Scientist: The target is UPF0758 protein SRU_2338 from Salinibacter ruber, specifically its MPN domain: QVTCPADVADVYGPLLRDLDKEVFKVVHLNTANVIIGDYTVSEGGLSSSVVEPRGVFEQAILDDAAAVICLHNHPSGNPEPSREDIRITRQLAEAGGTMGIPVHDHLIIAGTKHTSLAERGVI

The starting binder is this nanobody: EVQLVESGGGLVQPGGSLTLSCAASGSTSSIDFLAWYRQAPGKKRELVAGIFDRGITKYMDSVKGRFTISRDNAKNSVYLQMNSLRAEDTAVYYCAALLFEETVIDIYWGQGTLVTVSS

Computed backbone of the complex, before any changes:
Amino acid sequence: QVTCPADVADVYGPLLRDLDKEVFKVVHLNTANVIIGDYTVSEGGLSSSVVEPRGVFEQAILDDAAAVICLHNHPSGNPEPSREDIRITRQLAEAGGTMGIPVHDHLIIAGTKHTSLAERGVI
Amino acid sequence: EVQLVESGGGLVQPGGSLTLSCAASGSTSSIDFLAWYRQAPGKKRELVAGIFDRGITKYMDSVKGRFTISRDNAKNSVYLQMNSLRAEDTAVYYCAALLFEETVIDIYWGQGTLVTVSS
Repeated sequence: QVTCPADVADVYGPLLRDLDKEVFKVVHLNTANVIIGDYTVSEGGLSSSVVEPRGVFEQAILDDAAAVICLHNHPSGNPEPSREDIRITRQLAEAGGTMGIPVHDHLIIAGTKHTSLAERGVI
Repeated sequence: EVQLVESGGGLVQPGGSLTLSCAASGSTSSIDFLAWYRQAPGKKRELVAGIFDRGITKYMDSVKGRFTISRDNAKNSVYLQMNSLRAEDTAVYYCAALLFEETVIDIYWGQGTLVTVSS
């Protein structure tokens, strides 16, 4: 059961931190905030043209997710969100709220560090 | 520019049925997600049901088994079959269209149609 950003980072951090390219992944949660699956949306860079809201939410519905958490890594080790990270986060949160699949958070994995955009007030 | 025209609202007794219809016009692009929302007095607008152009559907829990959403892509129309209606289903129902165009999400709303469930 996910109760805080660190819970997700503990599961996915080891999988993402040593990659040499950015990977955007969506974690699927049930109504009890238990991880029920995940889906890799893109590899090789984070941009609005690479992260399509349609793909995020169609797969979430297919997996019967009640909510999602987005995450991606910064190979540089810099945990700070870029302007594009913030923009995509806001777009996905708006779409999710509209489609009834809330985006609870977007986590940036950078080495052993992580940043929660929800804790930063982005969403 | 998408325009949405709803129809089918009205007064119905508890346990009754209604079909809401919504026709979308003015789009040069496929409409990715068509949906019905509702807003009861003093409450937030909430998703009732939605359907992607490929047929994947989403329903709010309280309407599962009672409501069925469908779409006709050739007519750019979406329908909500509402059965076993209850007093708590009373609301203004809005048709919505979401287009996921590259880096922008465009959301279009209809004018709303009132559904009243009352004896």

Where do they meet?

Colleague: On a mostly helical surface bordered by loops. With each chain numbered sequentially, binder D32 and D53 form salt bridges with target R54, while the binder's own R54 pairs with target E58. Hydrophobic binder side chains cover target P53, I61, L62, T98 and M99. Every structure and binding effect here is inferred by computation rather than observed.

Scientist: Would the E101->A variant, in CDR3, bind more weakly than the starting design, or more strongly?

Colleague: Probably neither; the prediction is roughly equal. Neither glutamate nor alanine keeps a contact with the target, so this charge seems dispensable. The starting design remains the current lead.

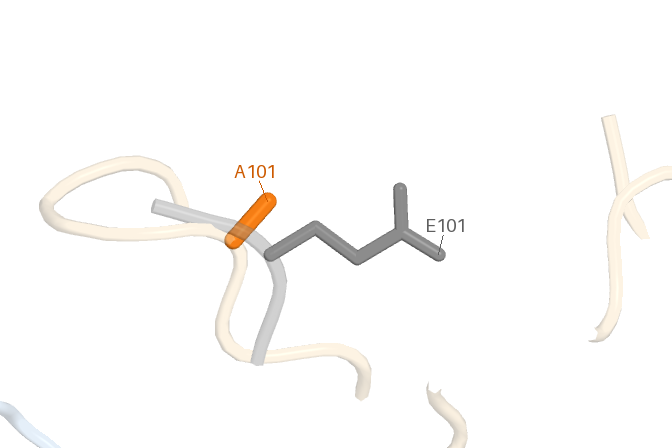
E101->A, with the old side chain gray and the new one orange; target residues, blue in close-ups, are too distant to appear. Here and below, any dashes link polar atoms that lie close in one sampled model; the discussion ignores those that don't recur across predictions.

Scientist: True or false: combining F52->H and I56->V in CDR2 with F100->W in CDR3 boosts affinity.

Colleague: False; predicted affinity falls sharply. Binder F52 and I56 cover the helix around target E58 and I61, and F100 touches target P53, R54 and M99. The variant cannot be placed reliably. Reduced hydrophobic cover or an oversized tryptophan could be responsible, but no single mutation can be blamed.

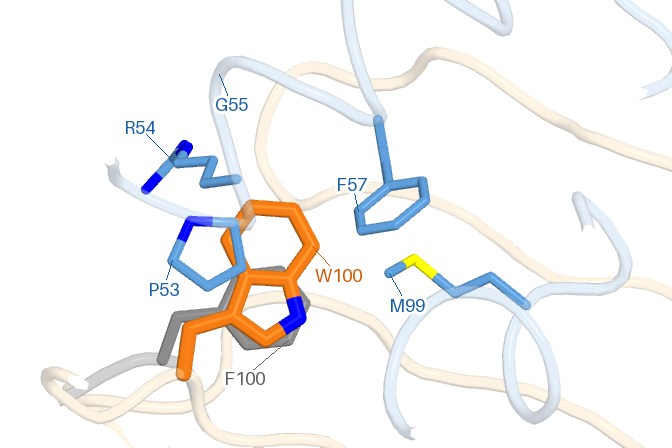
F100->W, overlaid on the earlier design's pose, near target P53, R54, F57 and M99.

Scientist: Is the CDR3 variant with F100->L, E101->A and I105->V an upgrade or a downgrade?

Colleague: A predicted upgrade, and it becomes the current lead. L100 keeps target R54 and M99 but leaves P53. V105 keeps target A95, exchanging P53 and Q91 for E94. A backbone hydrogen bond to target Q91 passes from binder T103 to E102. Since E101->A alone is neutral, the smaller hydrophobic side chains may help the loop settle, though their effects cannot be separated.

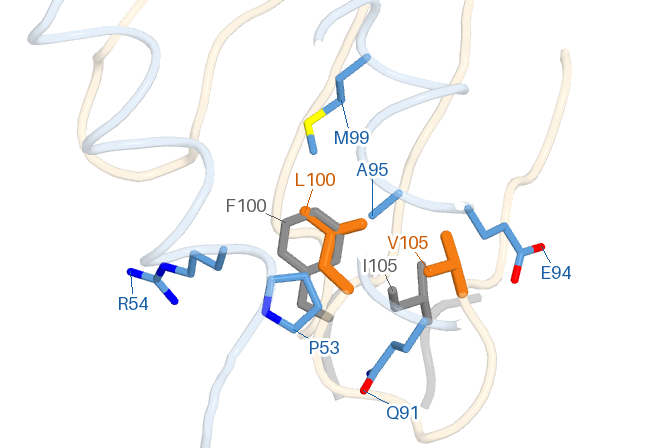
F100->L and I105->V beside target P53, R54, Q91, E94, A95 and M99.

Scientist: Does V105->K outperform the current lead?

Colleague: No, it is predicted to underperform. Valine rests against target E94 and A95, whereas lysine finds no lasting partner, even with that glutamate nearby. A compact nonpolar group apparently suits this helix surface better than a flexible, charged one.

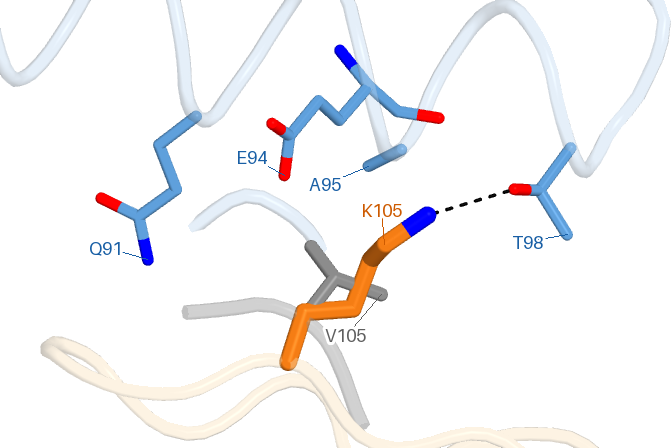
V105->K near target Q91, E94, A95 and T98.

Scientist: Where does R54->Y, in the binder's CDR2, land relative to the current lead?

Colleague: Below it, in the predictions. The arginine forms a salt bridge with target E58, despite lying near the like charge of target R54. Tyrosine touches both, but that packing probably cannot replace the polar bond.

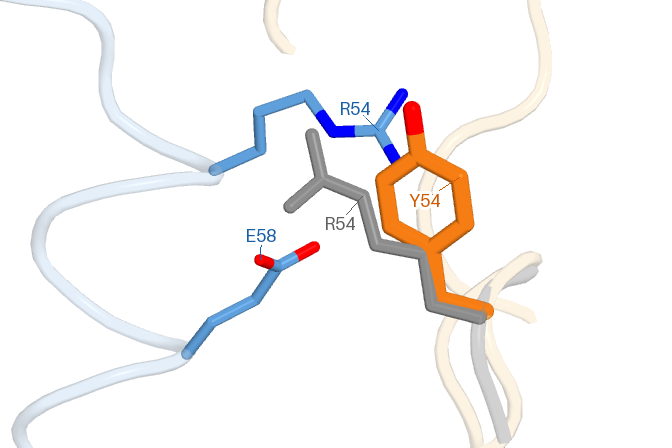
Binder R54->Y beside target R54 and E58.

Scientist: Should D32->E in CDR1 with K58->F in CDR2 be avoided or adopted?

Colleague: Avoided; computed binding drops steeply. E32 retains the salt bridge to target R54. However, K58 lies along target I61, G100 and I101, while phenylalanine reaches only I61, and binder I56 loses its own contact with that residue. The rigid ring may fit this edge poorly, although the longer acid could also contribute.

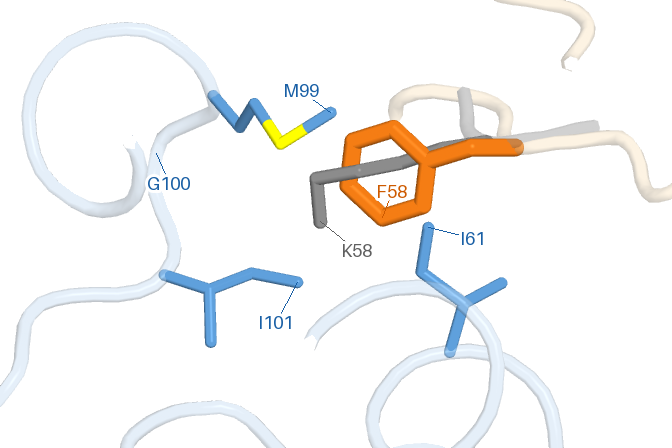
K58->F near target I61, M99, G100 and I101.

Scientist: Would D32->E with R54->G make binding weaker or stronger?

Colleague: Weaker, the predictions suggest. Both positions lose their salt bridges and merely graze target R54, while binder F52 leaves target F57. E32 keeps its bridge in the previous variant, so glycine may be loosening the surrounding arrangement.

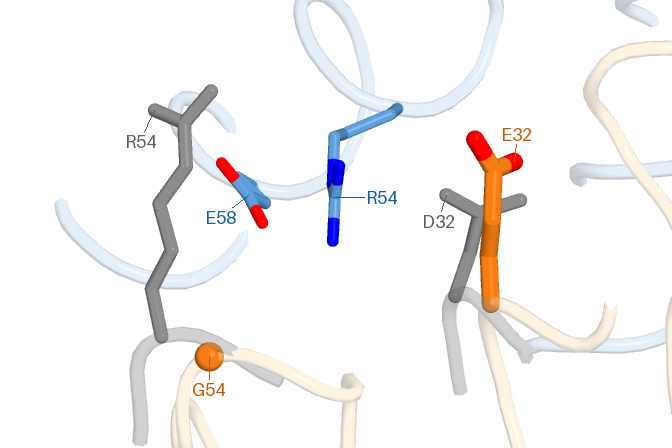
Binder R54->G and D32->E beside target R54 and E58.

Scientist: True or false: F33->V in CDR1 with I107->L in CDR3 raises affinity.

Colleague: False; modelled affinity goes down. Position 107 touches target T98 with either side chain, but V33 loses the contact that phenylalanine makes with target M99. Valine's shorter reach is the likelier cause, though neither mutation appears alone.

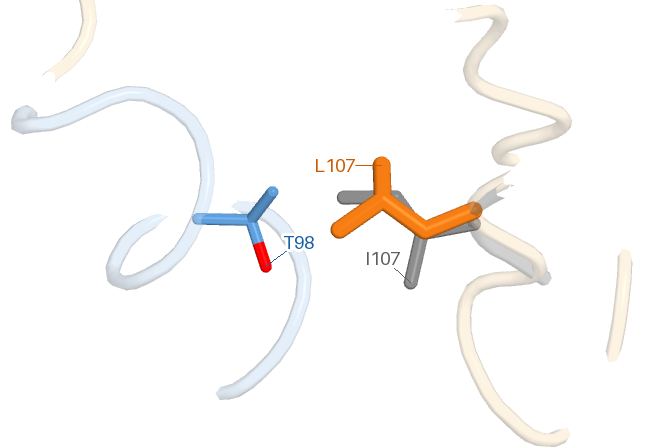
I107->L beside target T98.

Scientist: Is D53->S in CDR2 with T103->G in CDR3 an upgrade or a downgrade?

Colleague: A computed downgrade. Serine gives up the salt bridge to target R54, while position 103 only brushes target R87 and Q91 either way. Binder E102 also loses its backbone bond to target Q91. Relief from like charges and a new contact between binder L98 and target M99 apparently fail to compensate.

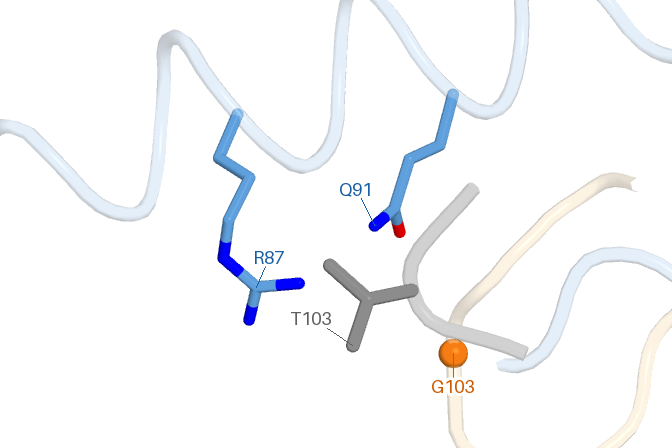
T103->G near target R87 and Q91.

Scientist: Is it fair to say that binder R54->S outperforms the current lead?

Colleague: No, predicted performance is on par, so arginine stays. Serine replaces the salt bridge to target E58 with a hydrogen bond and removes the positive charge beside target R54. Considered with the tyrosine and glycine variants, this suggests that a polar bond to E58 matters more than size.

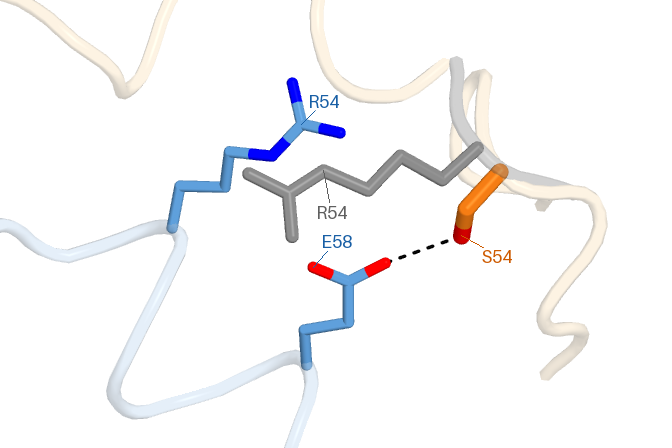
Binder R54->S beside target R54 and E58.

Scientist: Where does L98->F, in CDR3, land against the current lead?

Colleague: Above it in predicted binding, so it takes over. Leucine touches target T98, while the larger ring spans T98 and M99, plausibly benefiting from methionine's good fit against aromatics. Binder L100 gains a backbone-to-backbone hydrogen bond with target R54, and T103 gains bonds to target R87. Meanwhile, binder F52 leaves target M99, V105 leaves target E94, and E102 loses its bond to target Q91, so the benefit may involve a wider rearrangement.

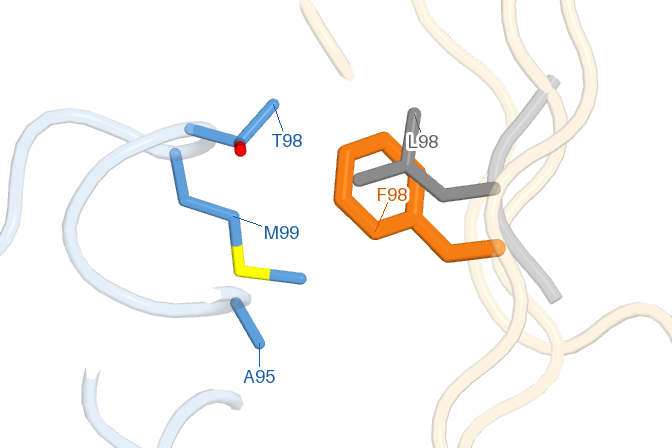
L98->F beside target A95, T98 and M99.

Scientist: Should E102->P with T103->G be avoided or adopted?

Colleague: Adopted; expected binding improves, making this the current lead. E102 only skims target V51, E52 and P53, whereas proline sits against S49 and E52. Position 103 trades its bonds to target R87 for a backbone-to-backbone bond with S48. Binder F52 regains target M99 as L100 leaves it, and V105 loses a backbone bond to target Q91. Proline's stiffness and glycine's freedom may together shape a turn that matches the target loop.

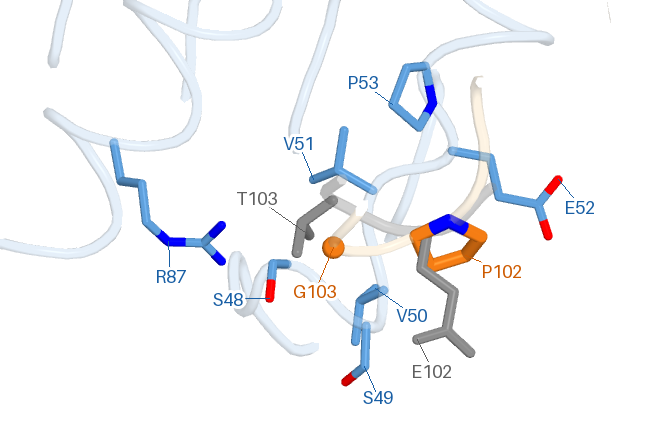
E102->P and T103->G beside target S48 through P53, and R87.

Scientist: Would I56->W with G103->N bind more weakly or more strongly?

Colleague: Much more weakly, by prediction. Tryptophan adds a hydrogen bond to target E58 but loses I61. Asparagine exchanges the bond to target S48 for packing against V50 and bonds to V51 and R87. Binder F52 also loses target R54 and M99, so the new bonds may come at the expense of central packing.

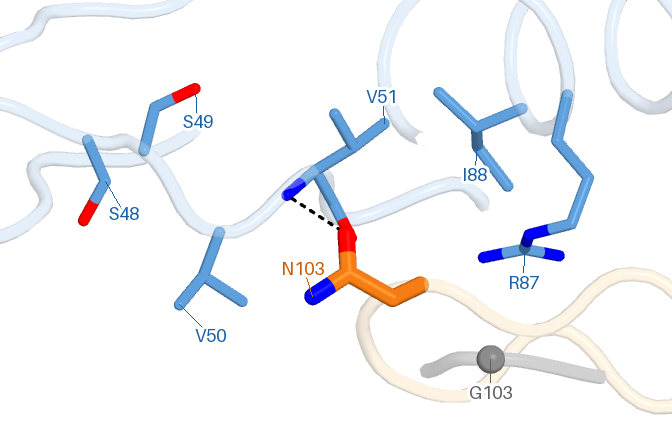
G103->N near target S48, V50, V51 and R87.

Scientist: True or false: F33->L, P102->G and G103->N together increase affinity.

Colleague: False; computed affinity is far lower. L33 still touches target M99, but G102 loses proline's packing against target S49 and E52. N103 leaves target S48, bonds to V51 and E84, and touches I88. Binder F52 again loses target R54 and M99. Both asparagine variants share that loss, which hints that the turn needs glycine, although each carries other mutations.

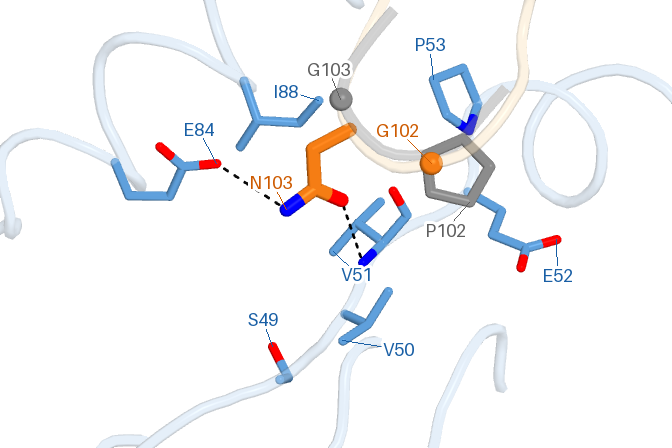
P102->G and G103->N near target S49, V51, E52, E84 and I88.

Scientist: Is F33->L with L100->K an upgrade or a downgrade?

Colleague: A large predicted downgrade. In the current lead, F33 touches target M99, and L100 lies against target P53 and R54. The variant has no dependable bound arrangement, so its contacts cannot explain the result. Lysine might be repelled by target R54, but losing the ring at 33 could matter too.

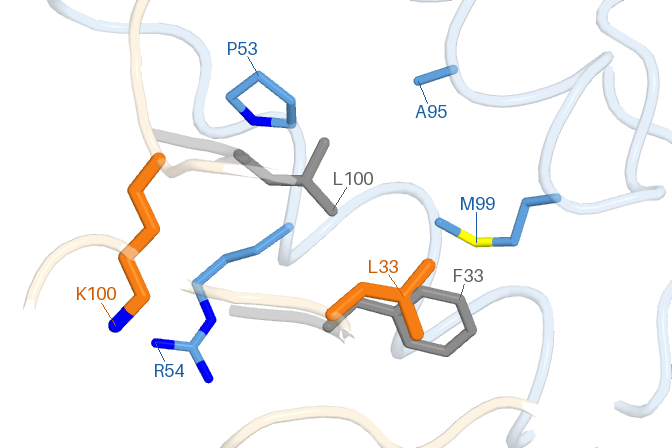
L100->K and F33->L, overlaid on the earlier design's pose, near target P53, R54, A95 and M99.

Scientist: Which design is best overall?

Colleague: The one carrying L98->F, F100->L, E101->A, E102->P, T103->G and I105->V. Its interface is confidently modelled, and its predicted binding is far better than the starting design's. Its sequence is: EVQLVESGGGLVQPGGSLTLSCAASGSTSSIDFLAWYRQAPGKKRELVAGIFDRGITKYMDSVKGRFTISRDNAKNSVYLQMNSLRAEDTAVYYCAAFLLAPGVVDIYWGQGTLVTVSS

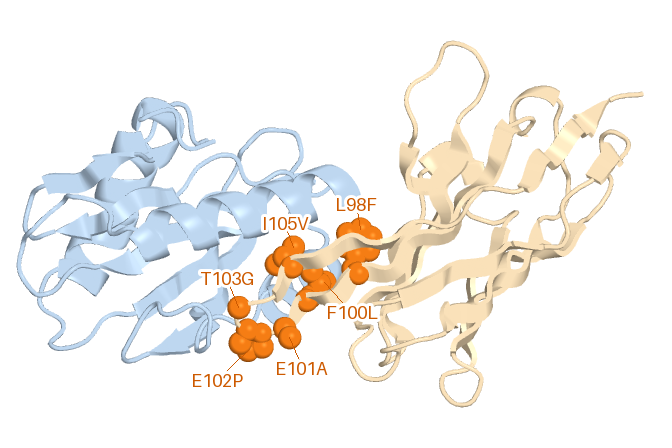
The final complex, with the target pale blue, the binder pale orange and side chains that differ from the start as orange spheres.

Scientist: What does this target want from a binder?

Colleague: The predictions favor aromatic cover of target T98 and M99, supplied by binder F33, Y37, F52 and F98, with F52, I56 and K58 packed around target I61. They favor aspartates at binder 32 and 53 facing target R54, and arginine or serine at binder 54 bonding to target E58. In CDR3, they prefer modest hydrophobic side chains at 100 and 105, and a proline-glycine pair at 102 and 103 against the target loop.

They disfavor lysine at binder 105 and tyrosine at 54. Less certainly, because these changes come in combinations, they argue against shrinking 33, large rings at 56 or 58, tryptophan or lysine at 100, and asparagine at 103. Extra hydrogen bonds appear to be a poor trade when they cost central packing.